User: The target is a four-helix bundle protein: MYEEISKLIAFQKAHELVIELYKITAHFPREEIYSLTSQLRRSTASVPSNIVEGRARETNAEYKRFLIIARGSIEETRYHLLLSRDLKYISAEQYQNLENKACEVSKMLNALIKKINS
The starting binder is a nanobody, numbered sequentially along its chain: EVQLVESGGGVVQPGGSLRLSCAASGSTSRLLIMAWYRQAPGKQRELVALIDSTIGTISADSVKGRFTISRVNAKDTVYLQMNSLRPEDTALYYCYMLRLIGDDGDDYWGQGTLVTVSS

Here is the predicted structure of the unmutated complex.
């Protein structure tokens, strides 16, 4: 039960973050279309994608592997958010909001991975 | 460390309404997700509805438009408003809450409250 509801919510939070980042990055400079904009959208979208892929797997080991990939993708997203702030593409306030949301997804993924080990 | 107490179950006729409540006590800080599950005789326990502070609510397709989950702001109480009840809604209804502190996730279950829909 913990795993079922936790992965559902982690997916939903990650999905909403993807939507938010698509909206925010639409305002990034045009020269970033194939660079930071693309990278940020890709890393963020990989999070809910890998949660769904892991759910379809038959073993806990395969499931955990996809969750670990999702965790890596959320950390990559967090770096790209920091870079976006430092390049002045998003405000410090926007960064803190998005960072808090990404951090929550990271914590949920960590707790879920931990639960599979025990 | 967290205790969940459900109330509001009972016997109701088809088309009727009930309101379930669940109060959390104990170490209730950082309760993240609040939900209702149900288990009909001979069936597996299934998610009915959940509420989260950032994503809002999610309901099972079988209860959409009929059941509404809600929470009292700043309190650790969750409600399930059940309208247009049907015999297939007969089940033991469980309150569920998930707490996440750092990387540590814990879940808590109530004892359940019985809902019977029959004439």
């Amino acid at each position: 039960m913990y795993e079922e509801i936790s992965k559902l919510i982690a997916f939903q939070k990650a999905h909403e973050l993807v939507i938010e980042l698509y909206k925010i990055t639409a305002h990034f400079p045009r020269e970033e279309i194939y660079s930071l904009t693309s990278q940020l959208r890709r890393s963020t979208a990989s999070v809910p994608s890998n949660i769904v892929e892991g759910r379809a797997r038959e073993t806990n080991a395969e499931y955990k592997r996809f969750l670990i990939i999702a965790r890596g993708s959320i950390e990559e997203t967090r770096y790209h958010l920091l870079l976006s702030r430092d390049l002045k593409y998003i405000s410090a306030e926007q960064y803190q909001n998005l960072e808090n949301k990404a951090c929550e997804v990271s914590k949920m993924l960590n707790a879920l991975i931990k639960k599979i080990n025990s | 460390e967290v205790q969940l107490v459900e109330s509001g179950g009972g016997v109701v006729q088809p088309g009727g309404s009930l309101r379930l409540s669940c109060a959390a006590s104990g170490s209730t800080s950082r309760l993240l997700i609040m939900a209702w599950y149900r288990q009909a005789p001979g069936k597996q326990r299934e998610l009915v509805a959940l509420i989260d502070s950032t994503i809002g609510t999610i309901s099972a397709d079988s209860v959409k438009g009929r059941f509404t989950i809600s929470r009292v702001n700043a309190k650790d109480t969750v409600y399930l408003q059940m309208n247009s009840l049907r015999p297939e809604d007969t089940a033991l209804y469980y309150c569920y809450m998930l707490r996440l502190i750092g990387d540590d996730g814990d879940d808590y279950w109530g004892q359940g409250t019985l809902v019977t829909v029959s004439s």
All structures and binding effects here are computed, not measured.

The first variant is L50I+Y96F. Binder L50 in CDR2 packs against target I5 and I9, and Y96 in CDR3 against I5. Is it predicted to be better, worse or a tie?

Model: Much worse. No reliable pose emerges, so the starting sequence remains the parent. One substitution moves a branch point and the other removes a hydroxyl, but their effects cannot be separated.

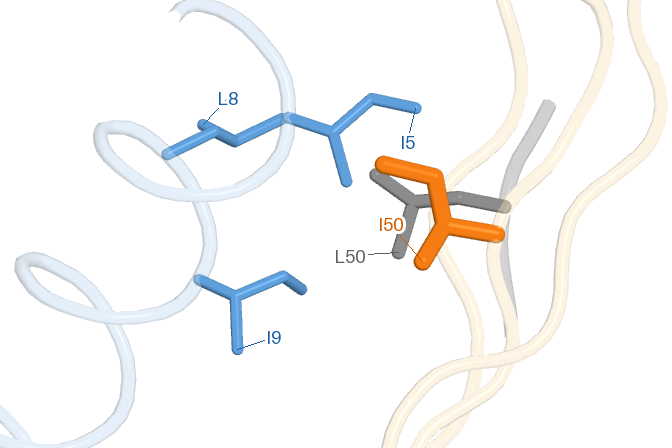
L50I beside target I5, L8 and I9, with the old side chain gray, the new one orange and target residues blue. The close-ups each come from a single predicted structure, whose polar contacts are dashed; the text goes by what most predictions agree on, which may be fewer bonds.

User: Binder I55 in CDR2 contacts target I9, Q12, K13 and E16, while L100 in CDR3 rests on K107 and M108. Is I55K+L100V predicted to bind more tightly or more loosely than the parent sequence?

Model: Far more loosely, with no dependable pose, so it is dropped. A lysine near target K13 could be repelled, and valine may be too short to reach M108, though neither is tested alone.

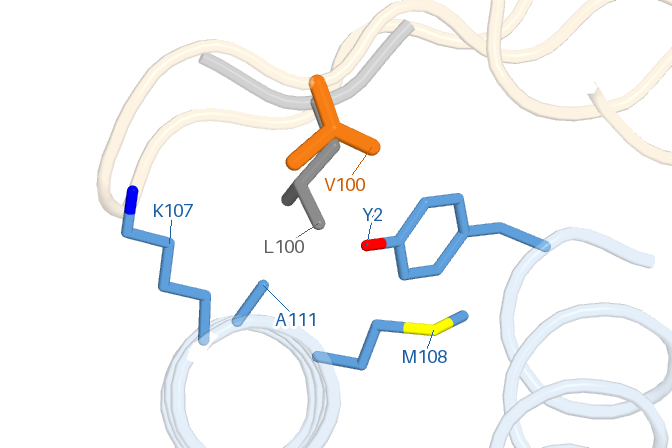
L100V with target Y2, K107, M108 and A111, the variant overlaid on the parent's pose.

User: In CDR3, L98 packs against target Y2, and D104 forms a salt bridge with target K114. L98G+D104N: keep or toss, on predicted binding?

Model: Toss; predicted binding worsens sharply, and the complex cannot be placed with confidence. Glycine removes the side chain that covers Y2 and asparagine removes a charge, but the share of each is unknown.

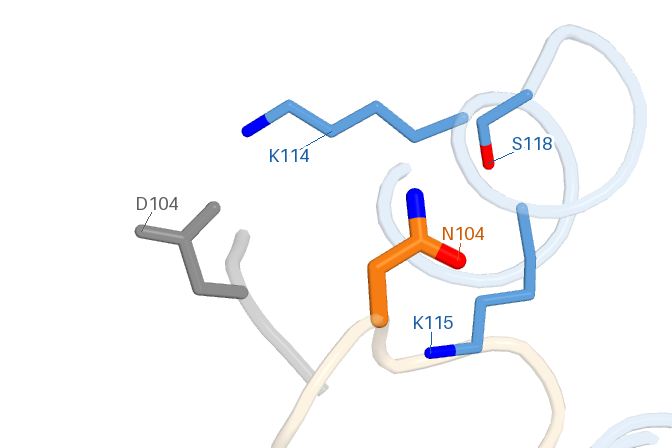
D104N with target K114, K115 and S118, the variant overlaid on the parent's pose.

User: I55V+L98I changes the binder residue lying along target I9, Q12, K13 and E16, and the one on Y2. Does it raise, lower or preserve predicted binding?

Model: It raises it, and this becomes the parent sequence. V55 keeps I9, Q12 and K13 but lets go of E16, while I98 reaches I5 as well as Y2. Binder Y96 also gains contact with target M1 and a hydrogen bond to the Y2 backbone. A closer fit around the target's N-terminus may explain the pair's gain.

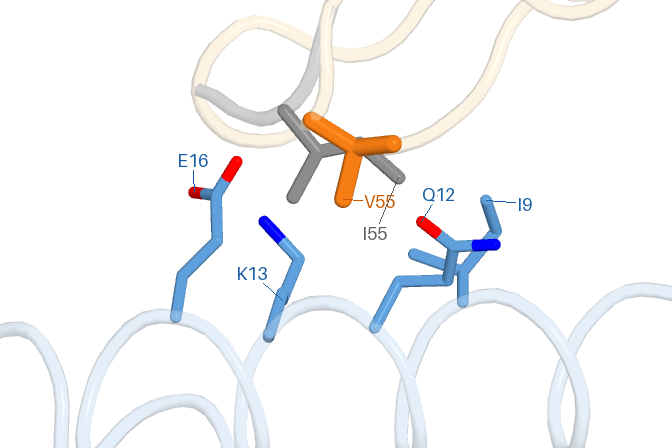
I55V with target I9, Q12, K13 and E16.

User: D107 in CDR3 lies against target Y2. How would you characterise the predicted outcome of D107V?

Model: Severely impaired binding, with no credible pose, so D107 stays. The aspartate has no salt bridge with the target to lose, so it may instead help shape the loop.

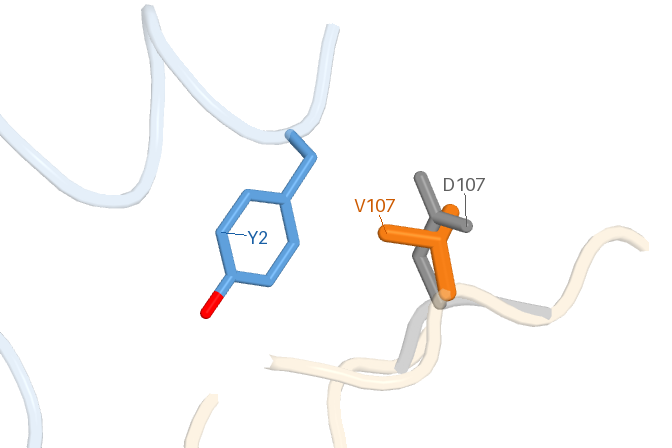
D107V with target Y2, the variant overlaid on the parent's pose.

User: Binder V55 touches target I9, Q12 and K13. Is V55L a predicted gain, loss or tie?

Model: A large loss, so valine stays. L55 makes no lasting contact with the target, although binder D52 now packs against K13. Valine and isoleucine both branch next to the backbone and both make contact here, suggesting that this shape suits the site.

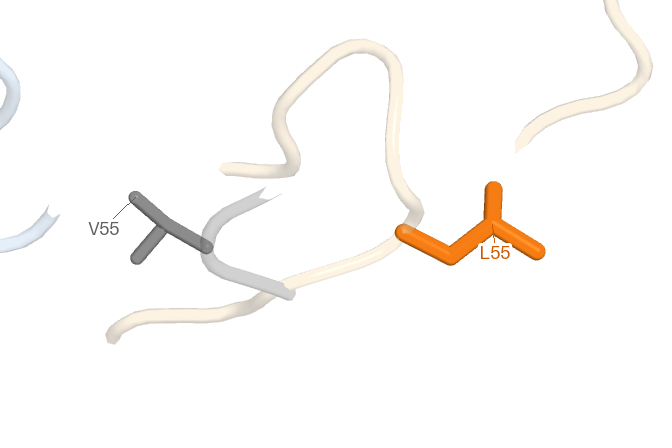
V55L, with the parent overlaid on the new pose and no target residue close enough to draw.

User: Binder L100 sits on target K107 and M108. Should we expect L100I to be a tighter or a looser binder than the parent sequence?

Model: Tighter, by prediction, and it is carried forward. I100 keeps M108 and trades K107 for A111, a more hydrophobic setting that plausibly suits it. Elsewhere, binder L31 picks up K107 and M108 and L47 picks up I5, while L32 leaves M108, and I33 and Y96 leave I5. Moving one methyl group seems to reseat the interface.

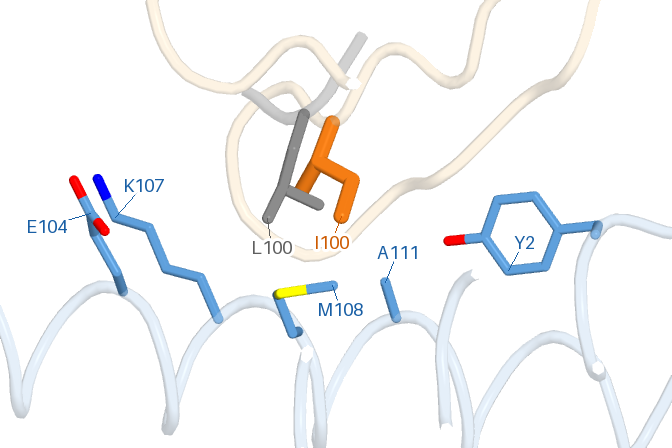
L100I with target Y2, E104, K107, M108 and A111.

User: L31 in CDR1 contacts target E104, K107 and M108, and binder L50 covers I5 and I9. Do the predictions say to keep or toss L31E+L50Y?

Model: Toss; computed binding is much weaker. E31 forms a salt bridge with K107 but sits near the like-charged E104. Y50 packs against I5, L8 and I9 and hydrogen-bonds to Q12, while binder Y96 loses M1. Repulsion or the bulky ring may outweigh the added contacts.

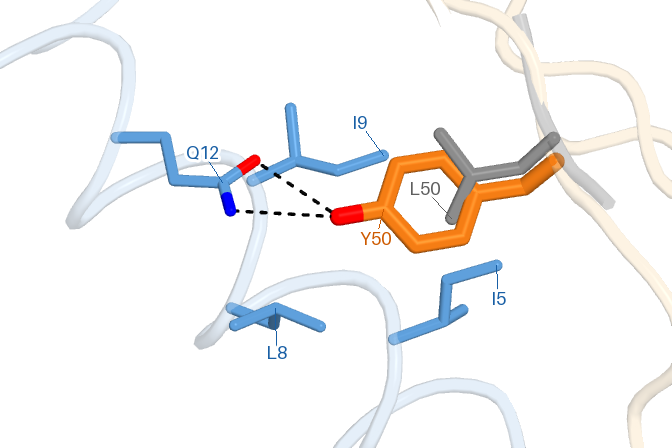
L50Y with target I5, L8, I9 and Q12.

User: In CDR3, the G105 backbone hydrogen-bonds to target K115, and D106 only grazes Y2 and K115. What does G105Y+D106W do to predicted binding?

Model: It lowers it greatly, leaving no trustworthy pose, and the parent stands. Glycine permits backbone angles that tyrosine disfavors, and the large rings could crowd the loop; either might be responsible.

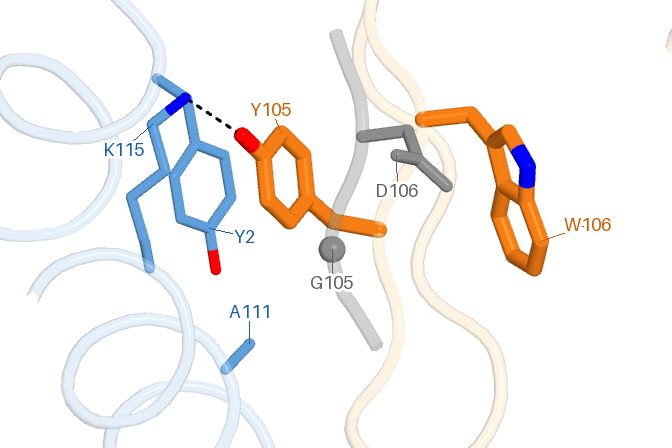
G105Y and D106W with target Y2, A111 and K115.

User: I58 in CDR2 brushes target L8, I9 and Q12, as binder D106 does Y2 and K115. What is the computed outcome of I58S+D106V?

Model: Impaired binding, so neither is kept. S58 has no persistent contact and V106 just skims Y2. Binder I33 and Y96 regain target I5, but L47 and L50 lose it, and L31 loses M108. Hydrophobic cover at position 58 may matter, though the pair leaves that open.

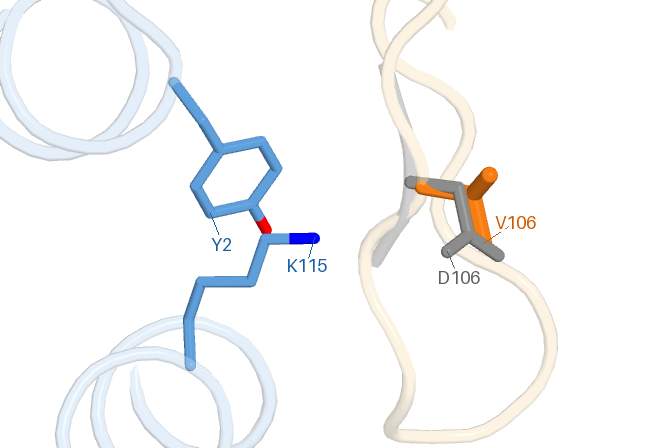
D106V with target Y2 and K115.

User: D103 in CDR3 packs against target N110 and hydrogen-bonds to it. Do the predictions tag D103P as better, worse or a tie?

Model: Far worse, and it is discarded. Proline loses the hydrogen bond, only glancing off N110, A111 and K114, and probably constrains the loop. Binder R30 ends up near the like-charged target K107, L31 leaves K107 and M108, and I33 and Y96 replace L47 on I5.

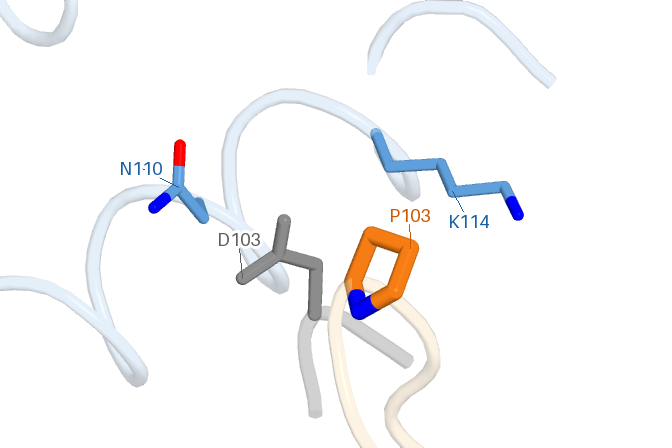
D103P with target N110 and K114.

User: A35 in CDR1 has no regular contact with the target, while binder L50 packs against I5 and I9. Is A35V+L50V modelled as tighter or looser than the parent sequence?

Model: Tighter in the model, making it the new parent. V35 reaches I5 and V50 keeps only I9, while binder L31 loses M108. One side chain grows as the other shrinks, which may cover the two target isoleucines more snugly. The credit belongs to the pair.

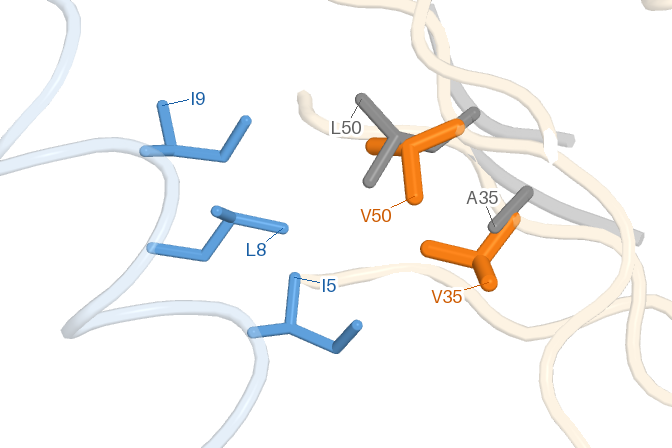
A35V and L50V with target I5, L8 and I9.

User: D52 in CDR2 touches target I9 and forms a salt bridge with K13; binder D104 forms one with K114. D52R+D104E: keep or toss, going by the predictions?

Model: Toss; predicted binding falls steeply, and no pose is convincing. Arginine would put a positive charge beside K13, making it the likelier cause, although the longer glutamate could contribute.

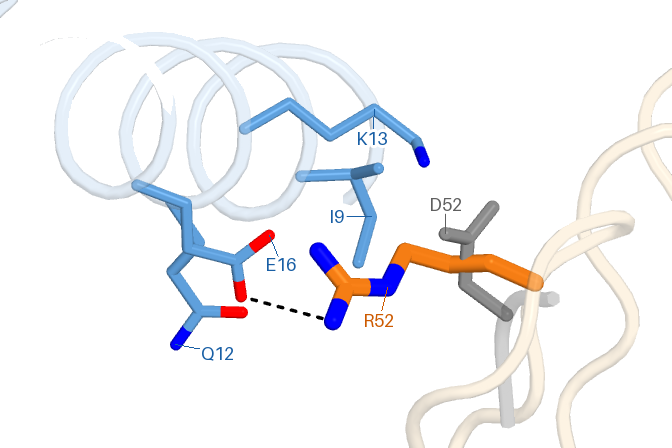
D52R with target I9, Q12, K13 and E16.

User: Binder D106 makes only faint contact with target Y2 and K115. Does D106F raise, lower or preserve computed binding?

Model: It roughly preserves it, and the parent is retained. F106 hardly meets Y2, and binder L31 regains M108. This position appears peripheral, which hints that G105Y and I58S drove the earlier losses, though tryptophan and valine could behave differently from phenylalanine.

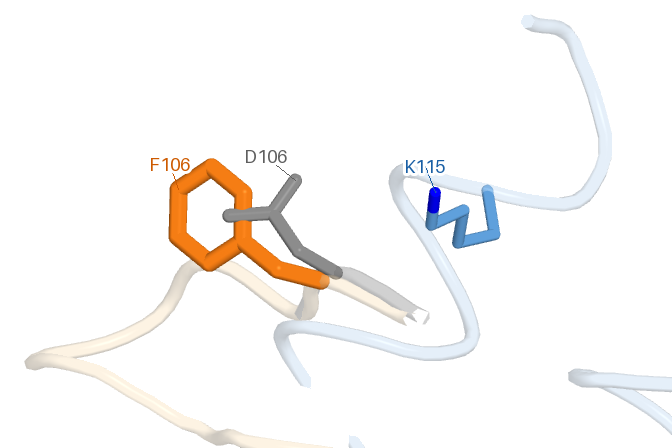
D106F with target K115.

User: G102 in CDR3 lightly touches target K107. How does G102S affect predicted binding?

Model: It impairs it, so glycine stays. Serine touches K107 just as lightly, but neighboring D103 loses its hydrogen bond to target N110. Glycine may allow the turn that positions D103.

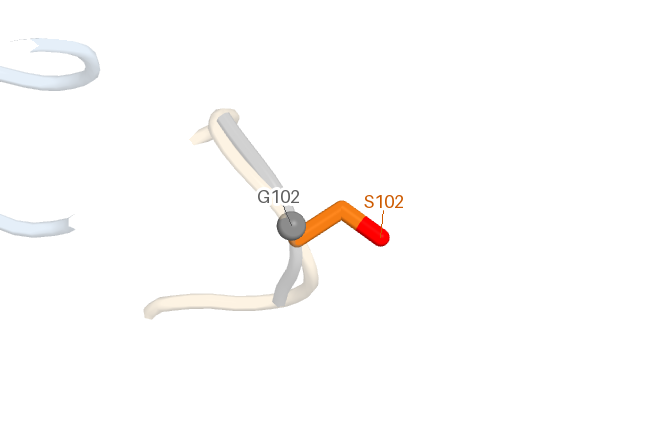
G102S, with no target residue close enough to draw.

User: Binder Y96 packs against target M1 and hydrogen-bonds to the Y2 backbone. Is Y96I expected to be better, worse or a tie?

Model: Much worse in the prediction, so tyrosine stays. I96 still touches M1 but has no hydroxyl to offer. Binder D107 now bonds to the Y2 backbone, while D103 loses its bond to N110. The tyrosine's reach and hydroxyl probably help anchor CDR3, consistent with the loss in the variant containing Y96F.

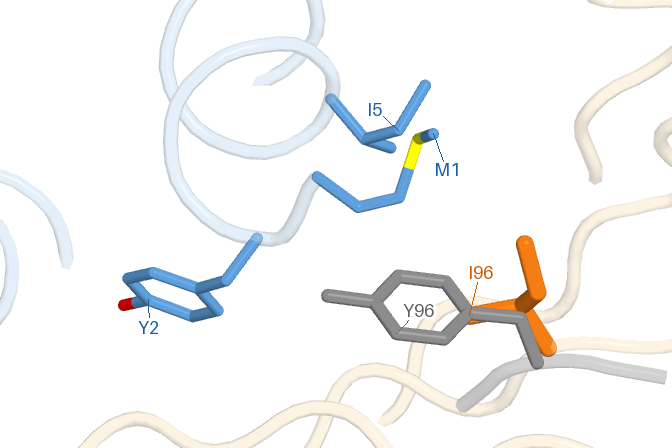
Y96I with target M1, Y2 and I5.

User: D107V comes up on the current parent sequence, where D107 still rests on target Y2. Is predicted binding tighter or looser?

Model: Far looser, as before, and it is set aside. This time there is a pose, and V107 still packs against Y2, so the contacts do not explain the loss.

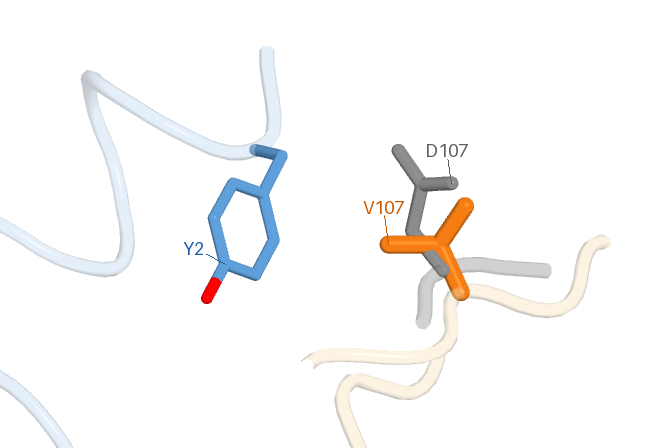
D107V with target Y2.

User: Binder I58 now packs against target L8, and I100 against M108 and A111. On computed binding, is I58V+I100K one to keep or toss?

Model: Toss; it is predicted to be much weaker and has no well-defined pose. Lysine would bring a charge onto a hydrophobic patch near target K107, a plausible cause, but the shorter V58 may also cost packing.

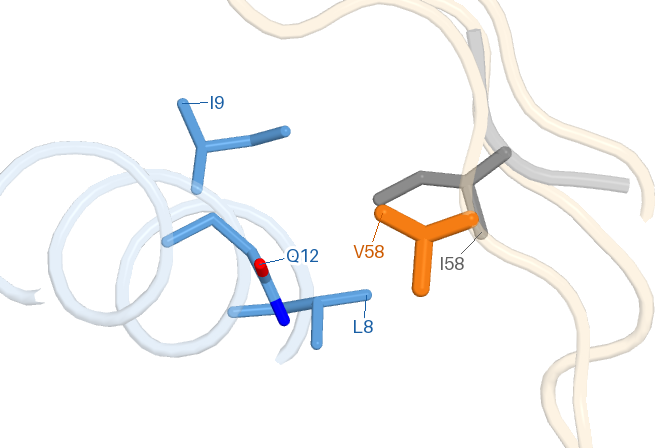
I58V with target L8, I9 and Q12.

User: Binder D104 holds a salt bridge with target K114. Does D104Q raise, lower or preserve predicted binding?

Model: It leaves it about the same, so the parent is unchanged. Q104 loses the bridge and just brushes A111, while binder D103 packs against K114. The bridge seems dispensable, which points to L98G and D52R in the earlier pairs without clearing D104N or D104E.

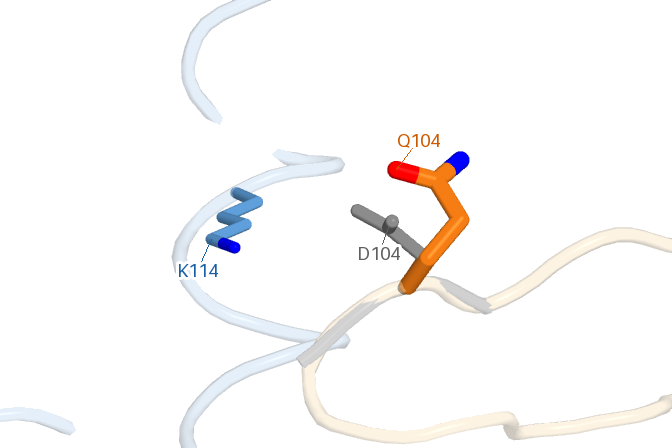
D104Q with target K114.

User: Which design comes out best, and what does this target want from a binder?

Model: The best carries A35V+L50V+I55V+L98I+L100I. It is predicted to bind far better than the starting nanobody, with a confidently modelled interface: EVQLVESGGGVVQPGGSLRLSCAASGSTSRLLIMVWYRQAPGKQRELVAVIDSTVGTISADSVKGRFTISRVNAKDTVYLQMNSLRPEDTALYYCYMIRIIGDDGDDYWGQGTLVTVSS

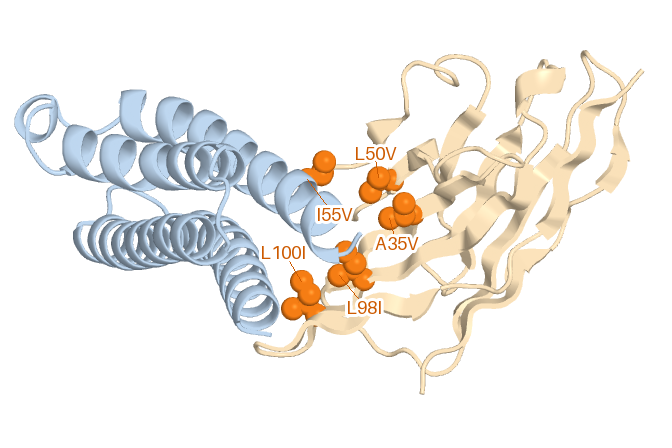
The final complex, with the target pale blue, the binder pale orange and the side chains that differ from the start as orange spheres.

The predictions favor compact, beta-branched hydrophobic side chains on the target's helices. Binder V35 and V50 cover target I5 and I9, V55 lies along Q12 and K13, I98 spans Y2 and I5, and I100 sits on M108 and A111. Only L100I is supported as a single substitution, and branching alone is no guarantee, as Y96I and D107V show. Binder L31 and I58 add cover at the edges, and framework Y37, R45 and W109 surround target M1.

They also favor keeping polar anchors: binder Y96 on the target's Y2 backbone, D103 on N110 and, less directly tested, D52 on K13. Aspartate is preferred to valine at 107, and glycine appears useful at 102 and possibly 105. Glutamine at 104 and phenylalanine at 106 are tolerated without gain.

They argue against leucine at 55, proline at 103 and, on the evidence of paired substitutions, new charges at 31, 55 or 100, a positive charge at 52, a bulky ring at 50 and glycine at 98.